The target is a LytR/AlgR family response regulator transcription factor from Chryseobacterium.

Target sequence: MNRKVFIQEIVYFESRGNDVKMVLASSESIISKSTITDVEALLSGKNFVRIHRSFIINAQFVTAFNSNEVLLGIHHIPVGRSYKNEFNAFVTRISKGSVN

Starting antibody Fv, with heavy (HC) and light (LC) chains each numbered sequentially: VH: QVQLQQSGGGSVKPGGSLKLSCSASGFTVSSYYMSWVRQTPEKRLEWVASMTLLGLTFYPDTVKGRFTISRDTVKNIVYLQMSSLRSEDTAMYYCVRSGISDAYWGQGTTVTVSS VL: DVLLTQTPLSLPVSLGEQASISCRSSQSLEDDQGNTLLEWYLQKPGQSPKLLIYKTSKRASGVPDRFSGSGSGTDFTLKISRVEAEDLGIYYCFQQVVLTSTFGGGTKLEIK

The predicted pose of the binder on its target:
């Protein structure tokens, strides 16, 4: 039996080897057979950003950040050193989004 | 210096409406998680609205459909529109900016709902 | 929703004594990496609440080292090693599970 998951329910993805853990706003977790790179490609053009080799976050759930981590409620997600450009683009988009 | 200056409270009859304001200085409201928290006369703290950096909003069931958080990023103000007010909504309302290692609370605005 | 239960509801102490306040969560506040974001706030009489402890055990800026937080999973504790008159007020624990924020019911610290 497969559960339908709406994109707006998804808070972040975590790579688990050849699987991806999908964490929902309900705090449920769903394991799916997929690579994090394939998930990243599937989510292209949405409000998801890859900030670590093992993590893709939904930018709409961001509650705080600094140079080393992003908070999505109680979930803190590290910023990978190789993902600084993606993180900086996210920060820039947040800055632009402050203008209505 | 981060400051949150609140206004817009007062007394209203049940079924009435009020709009609270939280004027921020020292930061941009869209760069931080902004919330409204109320304190009842019994001194319980209750979260009633929040908005993420990109504008996603959340409410507990007790106020959903009656309260709306919004912001004006040009004026740098966060609002709480309250409608269909009930006596149990009587409280001190705080505007809150939350970060990883800090939190800033406004001075509070009293809302009284009574016949 | 996550329920936070604080005990005791009222805590009378003498100046210089240790105080200990408990916060229990209805579900774990720990992620897979062992990170927890439980916070403690103090509301002194006539003031807005102020952050004391974040990430379970880290003191916010300007908080004296007599305050310490500990715990994991569902059980958390705030300790004050030597209570001073300025510590009087109501202490709240606080958590946020993806934007569903809850506070504990509060513990009033008072001098007997």
């Amino acid at each position: 039996m497969n559960r339908k998951v709406f994109i707006q329910e998804i808070v972040y993805f975590e790579s688990r080897g050849n699987d991806v853990k999908m964490v929902l706003a309900s705090s449920e977790s769903i394991i799916s057979k997929s690579t994090i790179t394939d998930v990243e490609a599937l989510l292209s053009g949405k409000n998801f950003v890859r900030i670590h080799r093992s993590f893709i976050i939904n930018a709409q759930f961001v509650t705080a950040f600094n140079s080393n981590e992003v908070l999505l409620g109680i979930h803190h997600i590290p910023v990978g050193r190789s993902y600084k450009n993606e993180f900086n683009a996210f920060v820039t988009r947040i800055s632009k989004g402050s203008v209505n | 210096q981060v400051q949150l200056q609140q206004s817009g409270g007062g007394s209203v009859k049940p079924g009435g409406s009020l709009k609270l304001s939280c004027s921020a200085s020292g930061f941009t409201v869209s760069s931080y998680y902004m919330s409204w928290v109320r304190q009842t006369p019994e001194k319980r703290l209750e979260w009633v609205a929040s908005m993420t950096l990109l504008g996603l909003t959340f409410y507990p069931d007790t106020v959903k459909g009656r309260f709306t958080i919004s912001r004006d990023t040009v004026k740098n103000i966060v609002y709480l529109q309250m409608s269909s007010l009930r006596s149990e909504d009587t409280a001190m309302y705080y505007c809150v900016r939350s970060g990883i290692s800090d939190a800033y609370w406004g001075q509070g605005t009293t809302v009284t709902v009574s016949s | 929703d996550v329920l936070l239960t604080q005990t005791p509801l009222s805590l009378p102490v003498s100046l210089g004594e240790q105080a200990s306040i408990s916060c229990r969560s209805s579900q774990s506040l720990e992620d897979d990496q062992g990170n927890t974001l439980l916070e403690w706030y103090l509301q002194k009489p006539g003031q807005s609440p102020k952050l004391l402890i974040y990430k379970t055990s880290k003191r916010a800026s300007g908080v004296p080292d007599r305050f310490s937080g500990s715990g994991s999973g569902t059980d958390f504790t705030l300790k004050i090693s030597r209570v001073e008159a300025e510590d009087l007020g109501i202490y709240y624990c606080f958590q946020q599970v993806v934007l569903t924020s809850t506070f504990g019911g509060g513990t009033k610290l008072e001098i007997k």

All structures and binding effects here were computed rather than measured, and could be mistaken.

In the first step, changing HC leucine 56 to valine left the antibody a weaker predicted binder. Leucine had rested against the target's Gln60 and Phe61, while valine reached only Gln60. The shorter side chain probably could not span the gap to the aromatic ring, and the starting design remained the baseline.

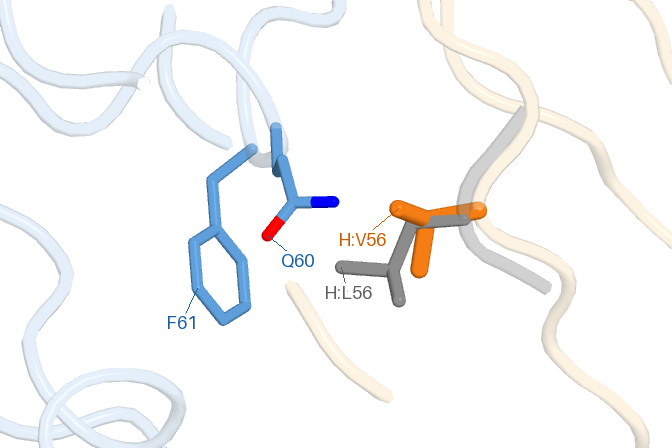
HC leucine 56 to valine beside target Gln60 and Phe61, with the old side chain gray, the new one orange and target residues blue. Dashes in these pictures mark polar contacts in a single prediction; the text counts only contacts that most of the models share.

Predicted binding after changing HC leucine 56 to tyrosine, HC isoleucine 100 to methionine and LC valine 97 to tryptophan deteriorated sharply. HC Ile100 had nestled among target Ala64, Phe65, Glu69 and Leu71, but the variant could not be placed reliably, so its contacts were unknown. Two new bulky rings may have crowded the interface, though no single change could be blamed.

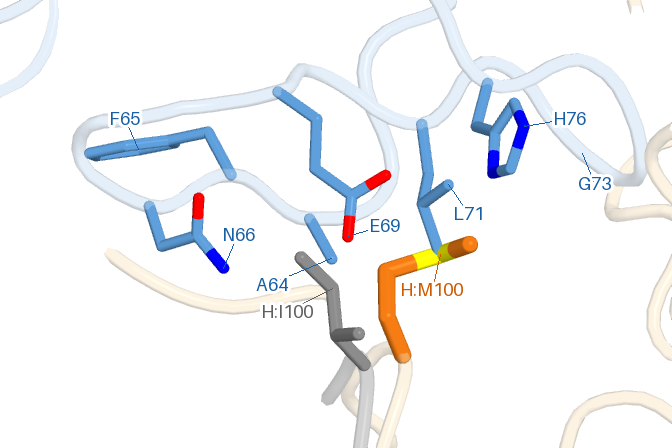
HC isoleucine 100 to methionine, overlaid on the baseline's pose near target Ala64, Phe65, Glu69 and Leu71.

Per the model, changing HC leucine 53 to methionine, LC glutamine 96 to methionine and LC valine 97 to asparagine moved binding upward. HC Met53 kept target Val62, Phe65 and Ile94 but let go of Thr63. LC Met96 picked up that threonine while retaining the contact with target Gly73 and the backbone hydrogen bond to Ile74. LC Asn97 only grazed the surface, and LC Leu99 shifted from target Phe61 and Thr63 to Ala25. Flexible, nonpolar methionines plausibly suited this largely hydrophobic surface, but the credit belonged to the trio, which entered the baseline together.

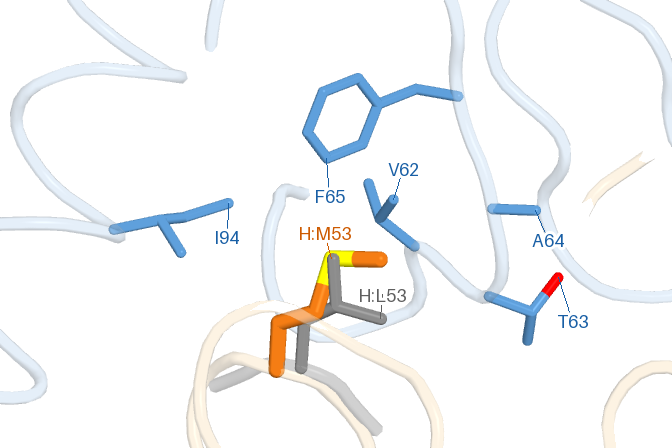
HC leucine 53 to methionine among target Val62, Thr63, Phe65 and Ile94.

With HC phenylalanine 58 changed to tyrosine and HC isoleucine 100 to leucine, predicted affinity went down. Tyrosine still met target Phe61, and leucine kept all of isoleucine's partners, although LC Met96 lost touch with target Gly73. Such similar contacts did little to explain the decline.

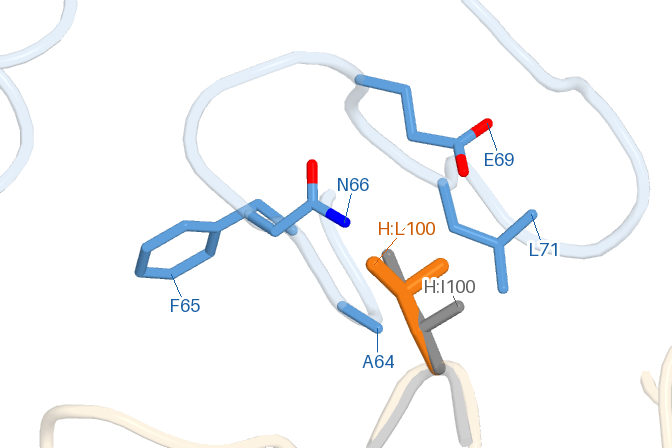
HC isoleucine 100 to leucine against target Ala64, Phe65, Asn66, Glu69 and Leu71.

Changing LC valine 98 to isoleucine made for a weaker binder in the model. Both side chains touched target Val11 and Phe61, but isoleucine traded Ala25 for Leu72. The site seemed already well filled by valine, so that even one extra carbon forced a less favorable fit.

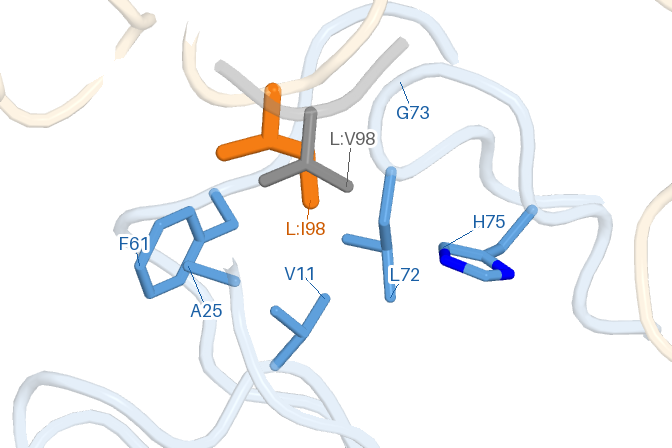
LC valine 98 to isoleucine near target Val11, Ala25, Phe61 and Leu72.

Computed binding after changing HC leucine 54 to isoleucine worsened greatly. Leucine had lain against target Ala59, Gln60 and Ile94, whereas the variant had no dependable binding position. These two amino acids are the same size, but isoleucine branches closer to the backbone, which suggested that either the loop or its contact surface was very sensitive to shape.

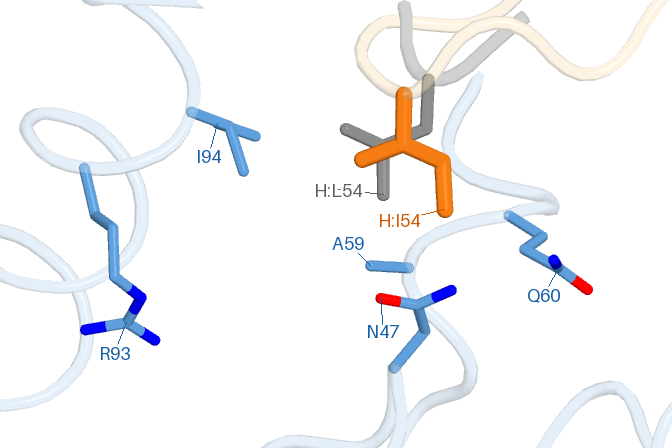
HC leucine 54 to isoleucine with target Ala59, Gln60 and Ile94.

In the next step, changing HC threonine 52 to aspartate and LC leucine 37 to tyrosine moved modelled binding far below the baseline. Threonine had hydrogen bonded to the backbone of target Gln60 and touched Phe61. Aspartate stayed beside Gln60 but lost both interactions, and HC Leu56 and Phe58 also came away from Phe61. LC Tyr37 kept target Leu71 and added His76, one of several new LC contacts. Replacing a hydroxyl with a charge may have unsettled the Phe61 patch, though the larger tyrosine could also have contributed.

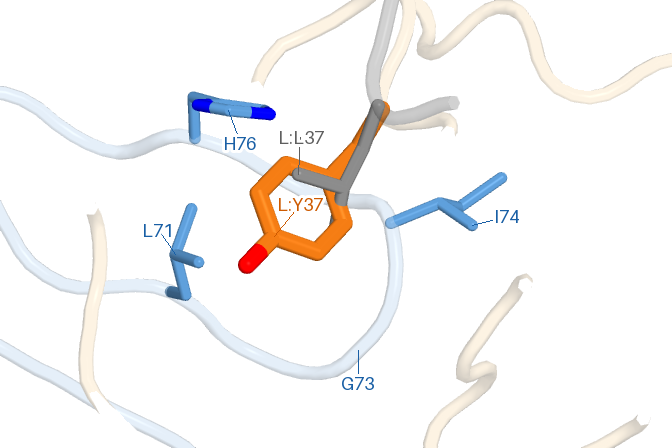
LC leucine 37 to tyrosine near target Leu71, Ile74 and His76.

Under the changes of LC leucine 29 to glutamine and LC aspartate 32 to glutamate, predicted affinity held steady. Position 29 only brushed target Ile74 either way. Glutamate kept the salt bridge to target Lys21, added one to Arg16 and avoided the like charge of Glu14, but gave up a hydrogen bond to Tyr12. Those effects may have cancelled, and neither change was kept.

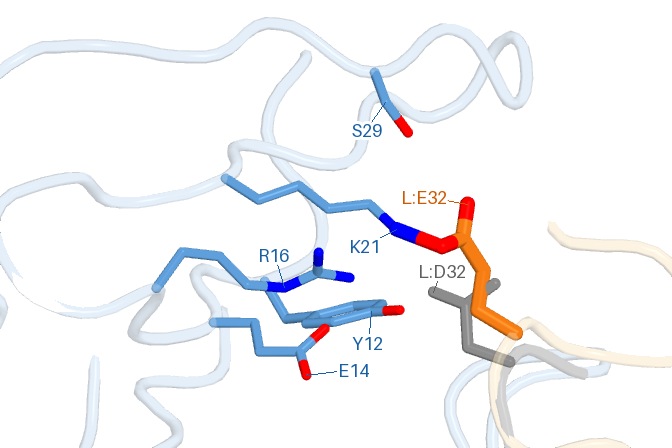
LC aspartate 32 to glutamate among target Tyr12, Glu14, Arg16 and Lys21.

Changing HC serine 30 to leucine, HC tyrosine 33 to serine and LC valine 98 to isoleucine yielded a weaker predicted binder. Position 30 stayed peripheral, and HC Ser33 still touched target Thr63. LC Ile98 again lost target Ala25, this time meeting Leu72 and Gly73, while LC Leu37 slipped off target Leu71. Since the isoleucine had been unfavorable alone, it probably accounted for some of the loss.

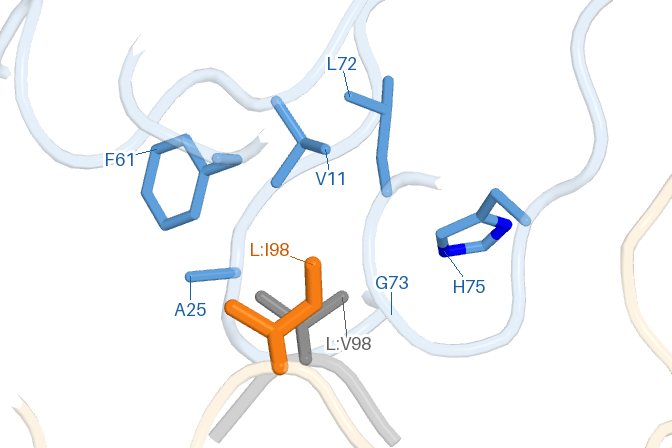
LC valine 98 to isoleucine beside target Val11, Ala25, Phe61, Leu72 and Gly73.

Modelled binding after changing HC threonine 52 to serine, HC isoleucine 100 to proline and LC glutamate 30 to arginine deteriorated severely. No trustworthy complex emerged to compare contacts. Proline was a reasonable suspect, because it restricts the backbone and replaced a side chain lying across target Ala64, Phe65, Asn66, Glu69 and Leu71, but its effect was not isolated.

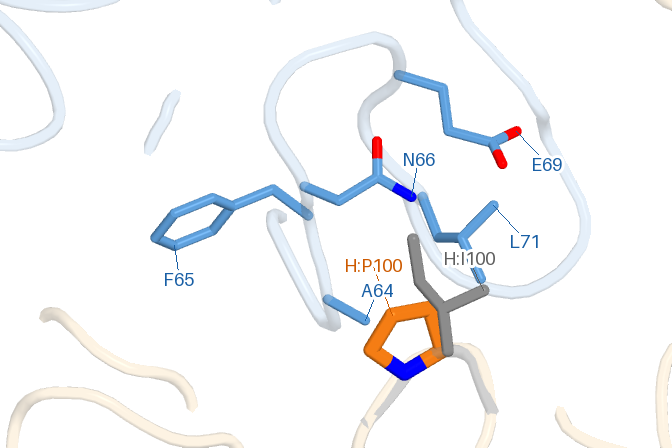
HC isoleucine 100 to proline, overlaid on the baseline's pose by target Ala64, Phe65, Asn66, Glu69 and Leu71.

According to the model, changing HC phenylalanine 58 to leucine lifted binding above the baseline, and the change was carried forward. The old ring had leaned on target Phe61, yet leucine made no lasting target contact, and HC Leu56 lost target Gln60 as well. The contacts did not explain this gain, although a smaller residue might have eased crowding.

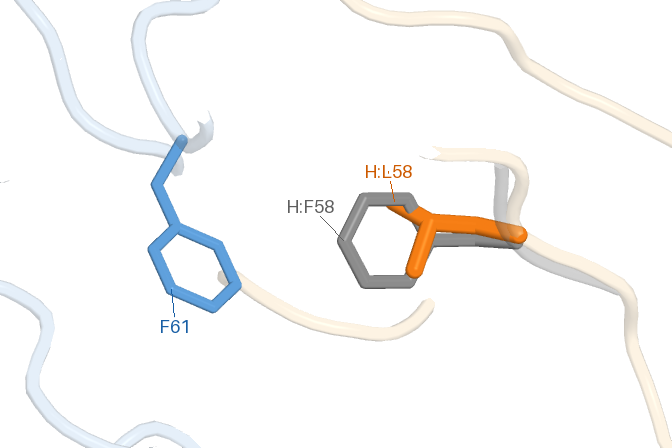
HC phenylalanine 58 to leucine near target Phe61.

With LC leucine 37 changed to alanine and LC asparagine 97 to glutamine, expected affinity went up. Leucine had covered target Leu71 and Ile74, whereas alanine merely skimmed His76, and position 97 stayed at the fringe. Nearby, LC Asp31 replaced LC Leu29 against target Ile74, LC Asp32 escaped the repulsion of target Glu14, and LC Asn35 lost a hydrogen bond to target His76. Removing bulk perhaps let this loop settle more comfortably. Both changes joined the baseline, with their separate shares unknown.

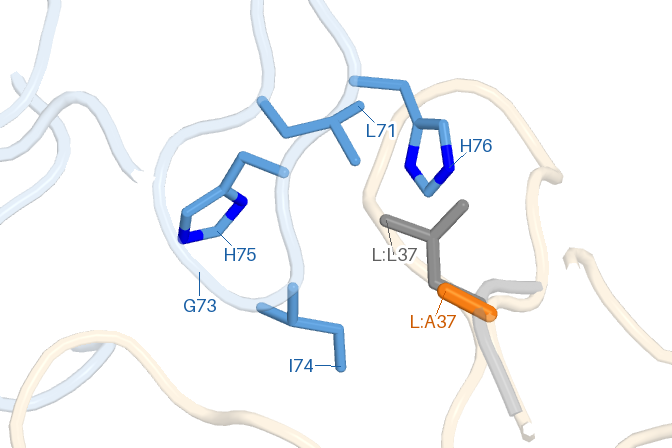
LC leucine 37 to alanine beside target Leu71, Ile74 and His76.

Changing HC threonine 52 to serine, HC glycine 99 to asparagine and HC isoleucine 100 to leucine left an about equally good predicted binder. Serine preserved the hydrogen bond to the backbone of target Gln60. Asparagine settled against target Ala64 and bonded to the backbone of Phe65, while leucine lost Glu69. Contacts with target Asn100 and Phe55 also disappeared. The new bond may have offset these losses, and the baseline stayed as it was.

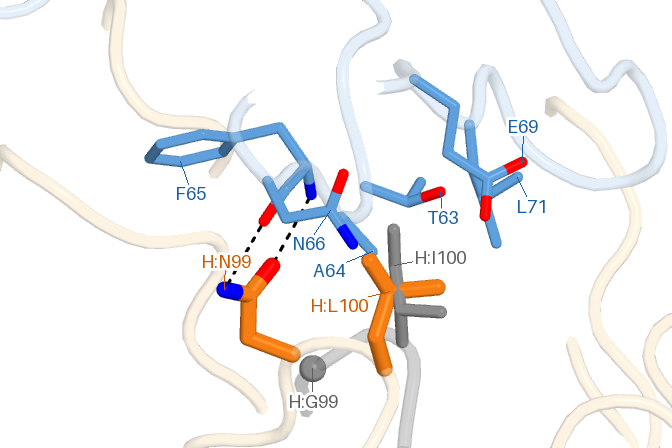
HC isoleucine 100 to leucine and HC glycine 99 to asparagine near target Ala64, Phe65, Glu69 and Leu71.

Predicted binding after changing LC glutamine 97 to asparagine and LC leucine 99 to proline fell steeply. Asparagine gained a firmer contact with target Ile74, but proline gave up leucine's hold on Ala25. The losses spread further, including the contact between HC Leu56 and target Phe61. Asparagine had been tolerated in an earlier baseline, so distortion of the loop by proline seemed the likelier cause.

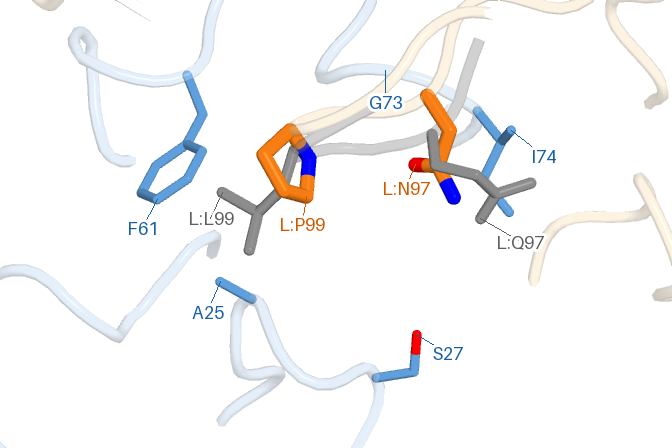
LC glutamine 97 to asparagine and LC leucine 99 to proline with target Ala25, Phe61 and Ile74.

Relative to the baseline, changing HC leucine 56 to glutamate moved computed binding downward. Like valine before it, glutamate kept target Gln60 but lost Phe61, and this time HC Thr52 also lost its hydrogen bond. Together, the two single changes suggested that this position needed both reach and a nonpolar tip to meet the ring.

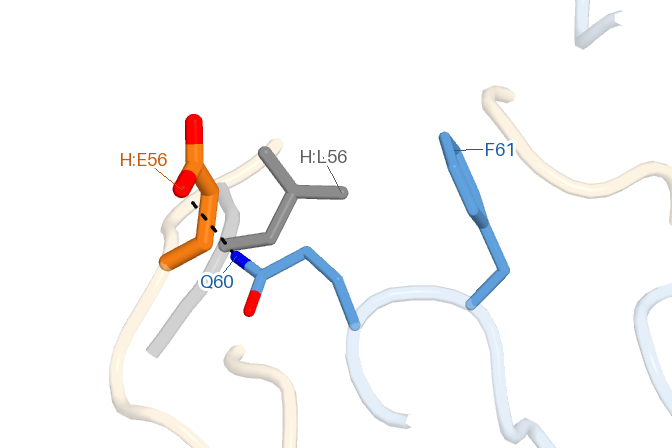
HC leucine 56 to glutamate beside target Gln60 and Phe61.

Under the changes of HC threonine 52 to aspartate, HC leucine 56 to valine and LC alanine 37 to leucine, predicted affinity dropped a long way. The original HC pair had held target Gln60 and Phe61, but the variant's placement was too uncertain to read. Both HC changes had appeared in unfavorable steps, and the LC change undid part of a favorable one, so several penalties may have combined.

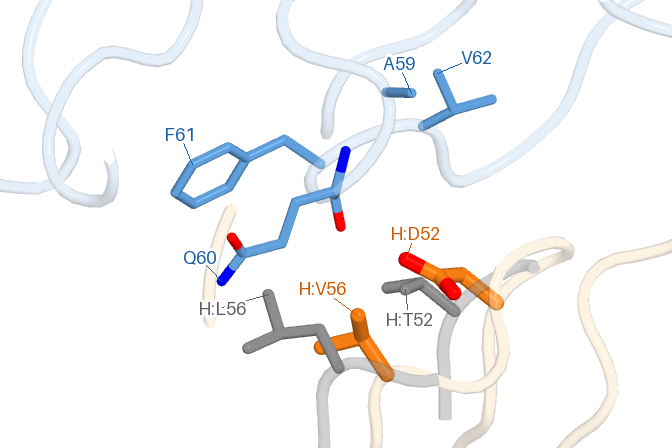
HC threonine 52 to aspartate and HC leucine 56 to valine near target Ala59, Gln60, Phe61 and Val62.

The best design overall was the baseline reached in step twelve, which was predicted to bind far better than the start. It carried HC leucine 53 to methionine, HC phenylalanine 58 to leucine, LC leucine 37 to alanine, LC glutamine 96 to methionine and, by way of asparagine, LC valine 97 to glutamine.

Final sequence: VH: QVQLQQSGGGSVKPGGSLKLSCSASGFTVSSYYMSWVRQTPEKRLEWVASMTMLGLTLYPDTVKGRFTISRDTVKNIVYLQMSSLRSEDTAMYYCVRSGISDAYWGQGTTVTVSS VL: DVLLTQTPLSLPVSLGEQASISCRSSQSLEDDQGNTALEWYLQKPGQSPKLLIYKTSKRASGVPDRFSGSGSGTDFTLKISRVEAEDLGIYYCFQMQVLTSTFGGGTKLEIK

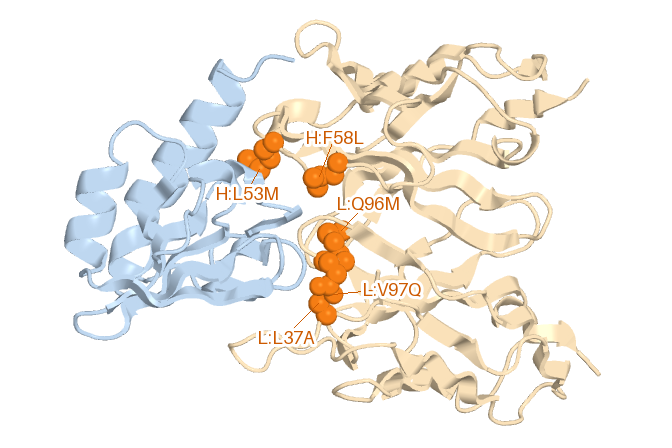
The final complex, with the target pale blue, the binder pale orange and side chains that differ from the start as orange spheres.

Against this target, the predictions favored closely fitted nonpolar side chains along its stretch from Ala59 to Ile74. On the HC, that meant Met53 against target Val62, Phe65 and Ile94, Leu54 against Ala59 and Gln60, Leu56 reaching Phe61, and Ile100 spanning Ala64, Phe65 and Leu71. A small hydroxyl residue at HC 52 supplied the hydrogen bond to the target's Gln60 backbone. On the LC, the favored design set Met96 against target Thr63 and Gly73, Val98 among Val11, Ala25 and Phe61, and Leu99 on Ala25. Charges complemented this core, with an acid at LC 32 facing target Lys21 and LC Lys55 facing target Glu69.

The predictions also favored less bulk at HC 58 and, as part of a pair, at LC 37, even at the cost of direct contacts. They argued against isoleucine at HC 54 or LC 98, and against a shorter or acidic residue at HC 56. Aspartate at HC 52 and proline at HC 100 or LC 99 also looked best avoided, though each was tried only alongside other changes.